Student: What is the target here, and where do we begin? I have two sequences.
Target, the N-terminal domain of a bacterial PadR-family transcription regulator: MIPSGENWKTQIRKGYIELCVLLLIRAHTRIYGFDLIEKLSVSELAVKEGTLYPLLSRMTTDGLLSANWEMEAVKGHPRKFYSLTRAGNRALDEMVGEFERMVRTFERLAQAEKGTK
Starting minibinder, 70 residues: SEAADKKVVEQVKNMLKYMYNSPEANAIIAEVEKLDAAGDYKGAIALFKKKLPGKFHEADDFVEEYLAQQ

Tutor: PadR proteins are DNA-binding regulators of bacterial genes. The site on this one combines a helical part, with Phe34, Glu49, Gly50, Tyr53 and Pro54, and a strand part, with Trp69, Met71, Gly76, His77, Pro78, Arg79 and Lys80, plus Lys75 in a loop. It offers aromatic surface, one acidic residue and several basic ones. The starting binder meets it with helix 1 and helix 4. Everything we discuss, poses and verdicts alike, is a structure prediction model's opinion of the interface; none of it was measured in a lab.

Student: The starting design is our first reference, then. What if helix 1 takes Tyr18→Asp while helix 4 takes Glu58→Phe and Phe62→Asn?

Tutor: This variant is expected to be a much weaker binder, so the reference stays. In the reference, Tyr18 lies against the target's Lys75, Glu58 hydrogen-bonds to Tyr53 and to the backbone of Lys80, and Phe62 covers Trp69 and Pro78. With all three changed, the model finds no placement it trusts. One likely factor is that polar Asn replaces an aromatic ring on a greasy patch, but the three mutations can't be separated.

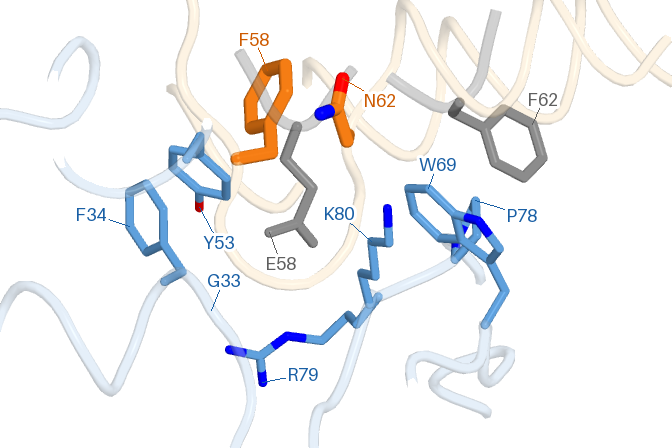
Glu58→Phe and Phe62→Asn laid onto the earlier pose, near target residues Tyr53, Trp69, Pro78 and Lys80, with old side chains gray, new ones orange and the target blue. These views use one predicted model apiece and draw its polar contacts as dashes; the text follows the consensus of the predictions, so the two can differ.

Student: What about three mutations on helix 4: Glu58→Trp, Asp61→Met and Glu65→Lys?

Tutor: Predicted to be strongly deleterious; the reference is unchanged. Glu58 and Glu65 both engage the target's Lys80, Glu65 through a salt bridge, and Asp61 rests on Trp69. The variant has no reliable modelled pose. It removes three acids facing a basic residue and adds a lysine, so lost charge pairing probably contributes, though no single mutation can be blamed.

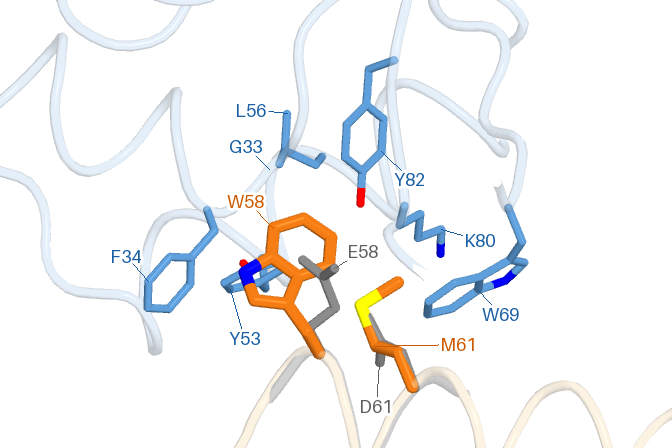
Glu58→Trp and Asp61→Met laid onto the earlier pose, with target residues Tyr53, Trp69 and Lys80 among those drawn.

Student: Now a single mutation on helix 1, Met19→Gln. Does it matter?

Tutor: Yes, it is expected to be a stronger binder, and it becomes the new reference. Gln19 touches the same target residues as Met19 did, Phe34 and His77. The model even drops a hydrogen bond from Asn14 to the backbone of Gly76. The listed contacts therefore don't explain the gain; a polar side chain simply appears to suit this spot.

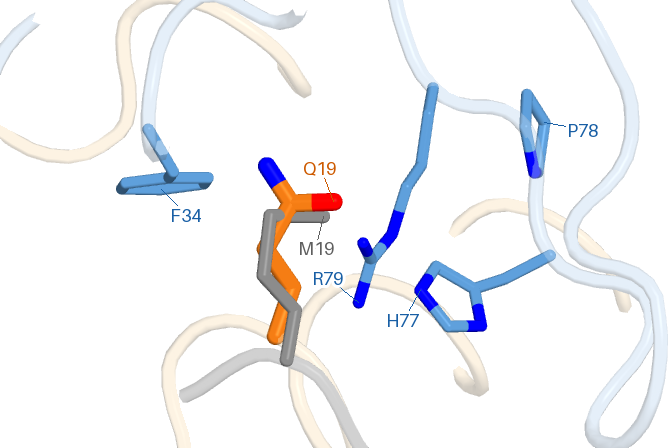
Met19→Gln, with target residues Phe34, His77, Pro78 and Arg79.

Student: From that reference, how about Gln19→Val and Tyr20→Gln on helix 1, with Lys55→Met in a loop?

Tutor: The prediction is a much weaker binder, and the reference holds. Gln19 had been contacting Phe34 and His77, Tyr20 had been resting on Phe34, and Lys55 was only at the fringe, near Glu49. None of these contacts can be read in the variant, whose pose is uncertain. Losing the aromatic ring beside Phe34 may hurt, but the mutations came together.

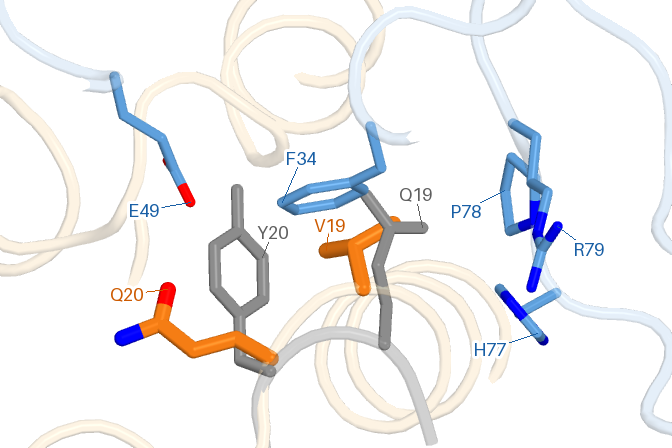
Gln19→Val and Tyr20→Gln laid onto the earlier pose, with target residues Phe34, Glu49 and His77 among those drawn.

Student: Suppose Tyr18→Glu and Tyr20→Trp go into helix 1, and Glu58→Lys into helix 4?

Tutor: That combination is predicted to be highly deleterious, so nothing is carried forward. In the reference, Tyr18 sits against Lys75 and His77, Tyr20 against Phe34, and Glu58 reaches Phe34, Tyr53, Trp69 and Lys80. The model can't place the variant with confidence. Lys58 would put a positive charge near the target's Lys80, a plausible source of repulsion, but the contribution of each mutation is unknown.

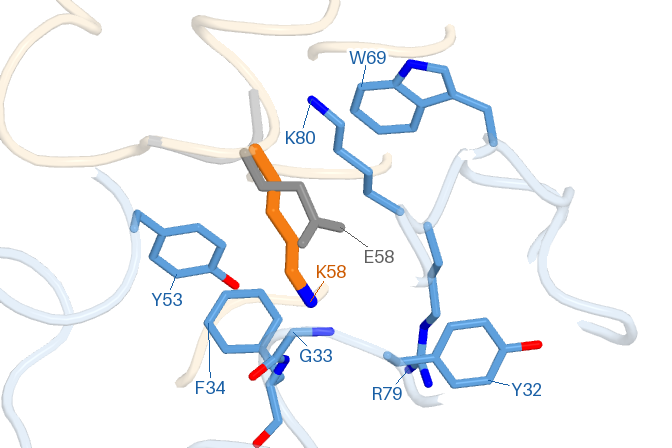
Glu58→Lys laid onto the earlier pose, with target residues Phe34, Tyr53, Trp69 and Lys80 among those drawn.

Student: Next, Met15→Phe on helix 1, with Asp61→Met and Phe62→Thr on helix 4?

Tutor: Far weaker binding is expected, and the reference remains. Met15 and Phe62 share the target's Trp69 and Pro78, while Asp61 touches Trp69 and forms a salt bridge with Lys80. The variant's arrangement is too uncertain to interpret. Uncharged Met can't keep that salt bridge, and Thr is much smaller than Phe; either could contribute.

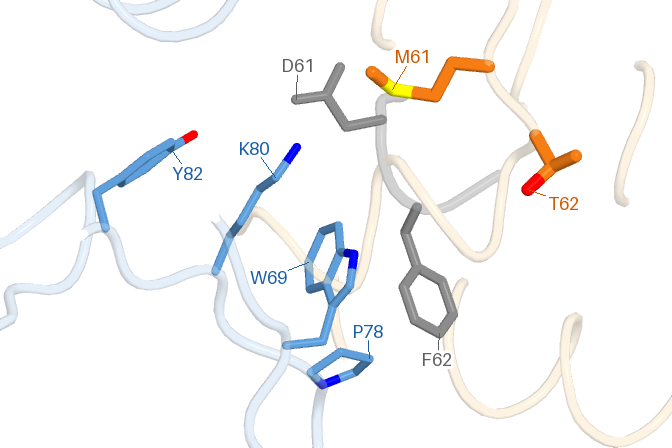
Asp61→Met and Phe62→Thr laid onto the earlier pose, near target residues Trp69, Pro78, Lys80 and Tyr82.

Student: Phe62→Tyr alone looks gentle, since it keeps the ring. What does it do?

Tutor: Despite appearances, it is predicted to be strongly deleterious, and the reference keeps its Phe. Tyr62 still covers Trp69 and Pro78 and even adds Met71. Elsewhere, however, Glu58 loses its contacts with Trp69 and Lys80. Tyr differs from Phe by one hydroxyl, so the added polarity or bulk probably disturbs the fit here. As a single mutation, this is clear evidence, within the predictions, that position 62 is exacting.

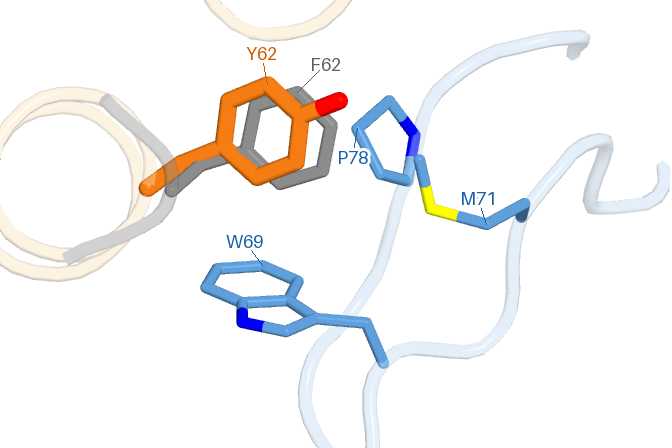
Phe62→Tyr, with target residues Trp69, Met71 and Pro78.

Student: And Phe48→Leu, on helix 3?

Tutor: It is predicted to be neutral, so the reference isn't replaced. Neither Phe48 nor Leu48 has a steady contact with the target. One hydrophobic residue replaces another away from the interface, which fits the lack of effect.

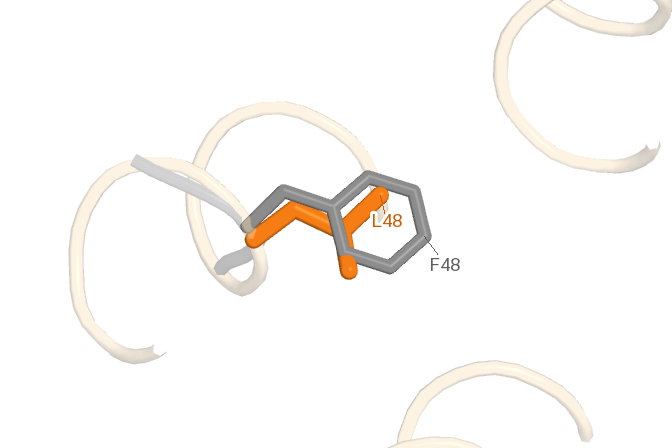
Phe48→Leu, where no target residue is close enough to be drawn.

Student: Let's return to the interface: Gln19→Glu on helix 1, with His57→Tyr and Glu65→Tyr on helix 4?

Tutor: A stronger binder is expected, and all three mutations enter the new reference. Glu19 keeps Phe34 and His77 and gains Tyr32, with hydrogen bonds to Tyr32 and His77. Tyr57 touches the same residues as His57 did: Glu49, Gly50 and Tyr53. Tyr65 still lies on Trp69 but gives up Glu65's hydrogen bond to it and the salt bridge with Lys80. An aromatic side chain suits Trp69, which may offset that loss, but the gain belongs to the set.

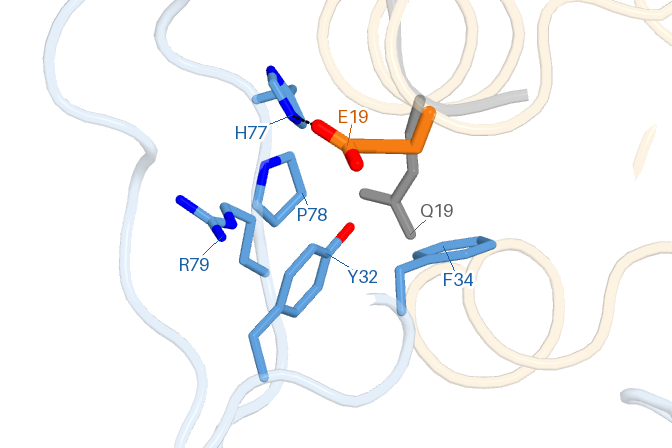
Gln19→Glu, with target residues Tyr32, Phe34 and His77 among those drawn.

Student: Building on that, what do Asn14→Lys and Glu19→Gln on helix 1 do, together with Tyr65→Leu on helix 4?

Tutor: Again the variant is expected to be a stronger binder, and it becomes the reference. Lys14 hydrogen-bonds to the backbone of Lys75 and touches His77, where Asn14 was only marginally in contact. Gln19 returns to Phe34 and His77, without Glu19's hydrogen bonds. Leu65 keeps to Trp69. Tyr20 now hydrogen-bonds to Glu49, as does the backbone of Tyr57, while Glu58 loses its bond to Tyr53. Lys14's longer reach may help, but no mutation is isolated.

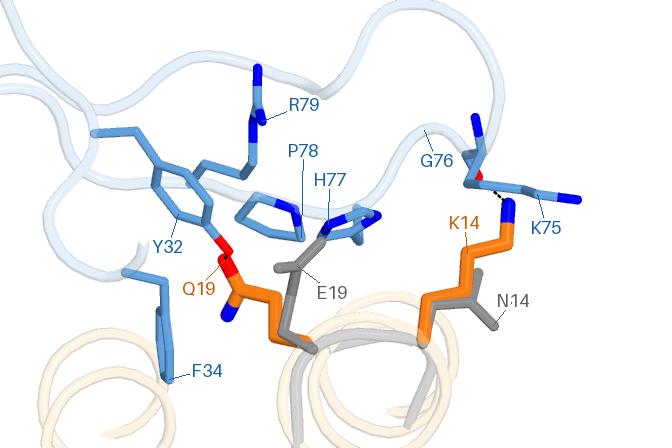
Asn14→Lys and Glu19→Gln, with target residues Tyr32, Phe34, Lys75 and His77 among those drawn.

Student: Could helix 4 be made greasier, with Glu58→Leu, Asp61→Phe and Leu65→Val?

Tutor: The model expects a much weaker binder, so the reference stands. There, Glu58 spans Phe34, Tyr53, Trp69 and Lys80; Asp61 hydrogen-bonds to Tyr53 and pairs with Lys80; and Leu65 covers Trp69. The variant yields no dependable pose. Removing both acids near Lys80 is a reasonable suspect, with the smaller Val65 as another unseparated change.

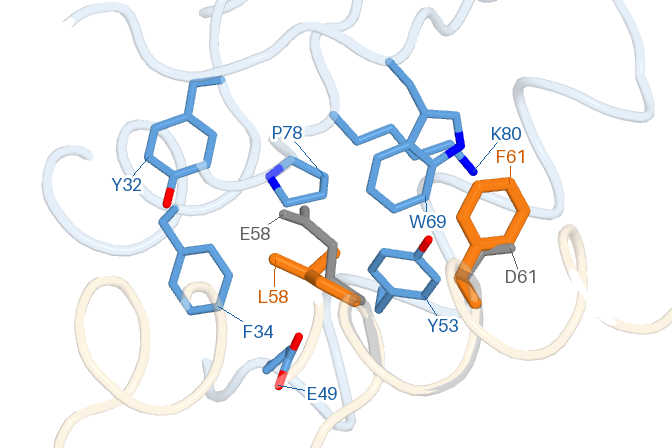
Glu58→Leu and Asp61→Phe laid onto the earlier pose, with target residues Tyr53, Trp69 and Lys80 among those drawn.

Student: How about Tyr57→Ile, Glu58→Lys and Asp61→Trp, all on helix 4?

Tutor: Predicted to be severely deleterious; we keep the reference. Tyr57 lies against Glu49, Gly50 and Tyr53, next to the two acids just described. The model is unsure where the variant would sit. Two negative charges vanish near Lys80 and a positive one arrives, which probably works against binding, though Tyr57's loss is mixed in.

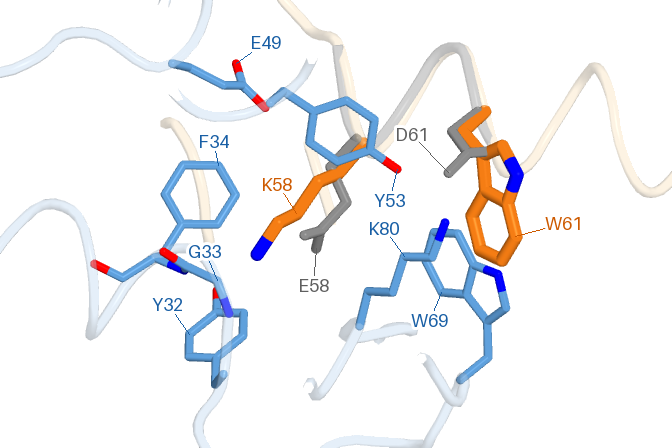
Glu58→Lys and Asp61→Trp laid onto the earlier pose, with target residues Glu49, Tyr53, Trp69 and Lys80 among those drawn.

Student: What of Lys14→Glu on helix 1, with Glu58→Met and Phe62→Tyr on helix 4?

Tutor: A far weaker binder is the expectation, and the reference is kept. Glu14 still touches His77 but loses the hydrogen bond to Lys75's backbone. Met58 shifts to Gly33, Phe34 and Tyr53, giving up Trp69 and Lys80, though its backbone still bonds to Glu49. Tyr62 retains Trp69 and Pro78. Since Phe62→Tyr was harmful alone in an earlier reference, it may weigh heavily here too.

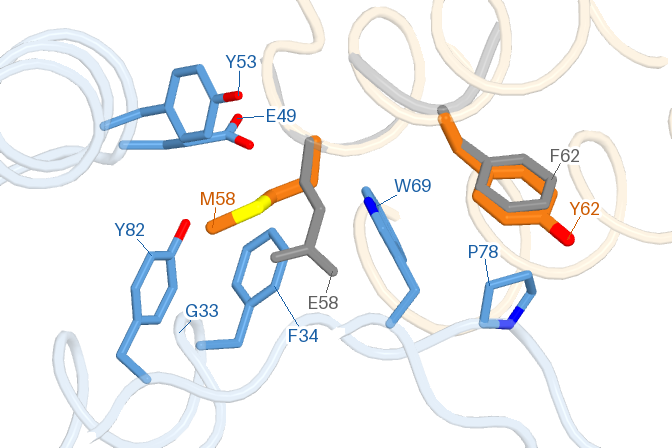
Glu58→Met and Phe62→Tyr, with target residues Phe34, Glu49, Tyr53, Trp69 and Pro78 among those drawn.

Student: And Lys14→Asn and Gln19→Lys on helix 1, with Tyr57→His on helix 4?

Tutor: This one is expected to bind much more weakly, leaving the reference in place. Two mutations restore starting residues, Asn14 and His57, while Lys19 is new. The reference's contacts from Lys14 to Lys75 and His77, from Gln19 to Phe34 and His77, and from Tyr57 to Glu49, Gly50 and Tyr53 can't be traced in an uncertain pose. Asn is shorter than Lys, so it may not reach as well, but the cause remains unresolved.

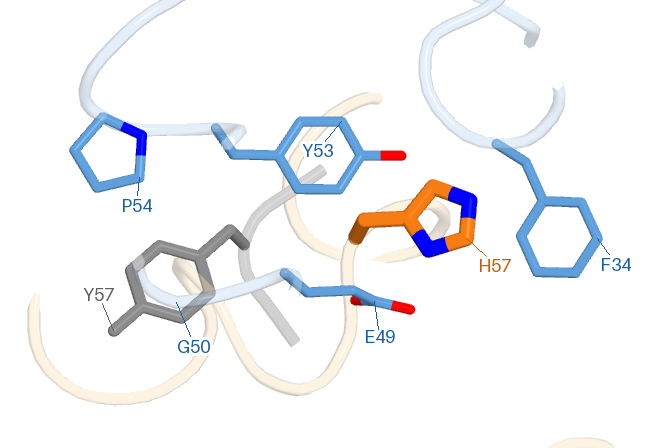
Tyr57→His, with target residues Phe34, Glu49, Gly50, Tyr53 and Pro54.

Student: Would Tyr18→Phe on helix 1 work with Tyr57→Pro and Glu58→Gln on helix 4?

Tutor: It is predicted to be strongly deleterious, so the reference doesn't change. Tyr18 contacts Lys75 and His77, and Tyr57 and Glu58 both use their backbones to hydrogen-bond to Glu49. No trustworthy pose emerges for the variant. Proline commonly disrupts helices, making it a strong suspect, but the milder-looking mutations can't be cleared.

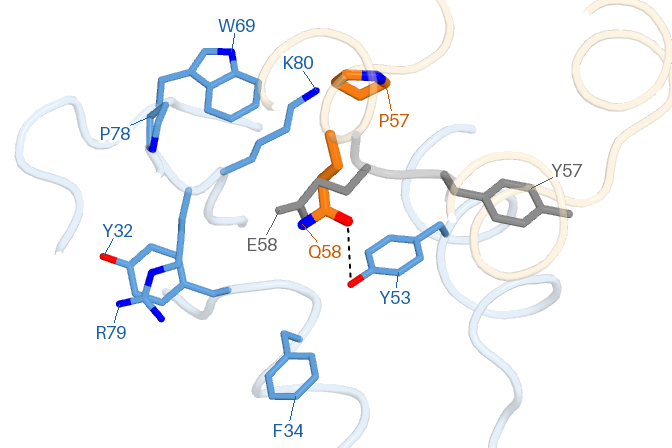
Tyr57→Pro and Glu58→Gln, with target residues Phe34, Tyr53, Trp69 and Lys80 among those drawn.

Student: Then Met15→Glu and Tyr20→Leu on helix 1, with Glu58→Asp on helix 4?

Tutor: Much weaker binding is predicted, and the reference survives unchanged. Met15 sits on Trp69 and Pro78, and Tyr20 touches Phe34 and hydrogen-bonds to Glu49. The model can't settle the variant's position. A charged Glu15 on that hydrophobic patch is probably unfavorable; Asp58 keeps the charge on a shorter side chain, and its own effect is unknown.

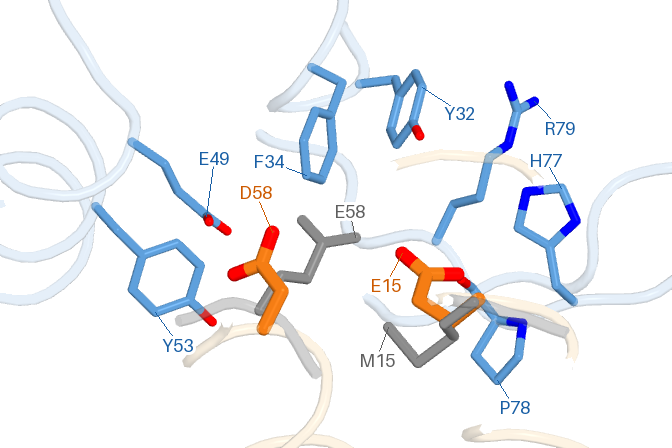
Met15→Glu and Glu58→Asp laid onto the earlier pose, with target residues Phe34, Glu49, Tyr53 and Pro78 among those drawn.

Student: So which design is best overall?

Tutor: The reference formed by Asn14→Lys, Glu19→Gln and Tyr65→Leu. Relative to the start it carries Lys14, Gln19, Tyr57 and Leu65, and it is expected to be a far stronger binder, with a confidently modelled interface.
Final design: SEAADKKVVEQVKKMLKYQYNSPEANAIIAEVEKLDAAGDYKGAIALFKKKLPGKFYEADDFVELYLAQQ

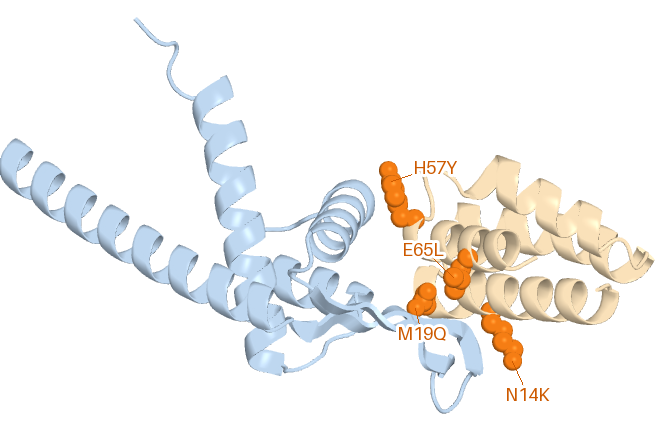
The whole final complex, with the target pale blue, the binder pale orange, and side chains that differ from the start shown as orange spheres.

Student: What does this target want from a binder?

Tutor: The predictions favor two helices with distinct jobs. On helix 4, Phe62 should cover Trp69 and Pro78; even Tyr is predicted to be harmful there on its own. Around it, the best design keeps acids at 58 and 61, near Tyr53, Trp69 and Lys80. Every variant replacing either one is predicted to be much weaker, but always alongside other mutations, so the need for each is likely rather than proven. Position 65 wants something that covers Trp69: Tyr and then Leu appear in improved sets, while Lys and Val appear only in failed ones. Tyr57 suits Glu49, Gly50 and Tyr53, again judged only in sets.

On helix 1, Gln19 beside Phe34 and His77 has the best support, since replacing Met with it helps by itself; Glu is tolerated in one improved set. Lys14 reaches Lys75's backbone in the best design. Met15 on Trp69 and Pro78, Tyr18 by Lys75 and His77, and Tyr20 by Phe34 and Glu49 are best left alone, although their replacements were never tested singly.

What to avoid, as far as the predictions go, is polarity at 62, lost or reversed charge near Lys80, and proline within helix 4. Piling hydrophobic residues onto helix 4 in place of its acids isn't favored either. Position 48, away from the interface, accepts Leu without a predicted penalty.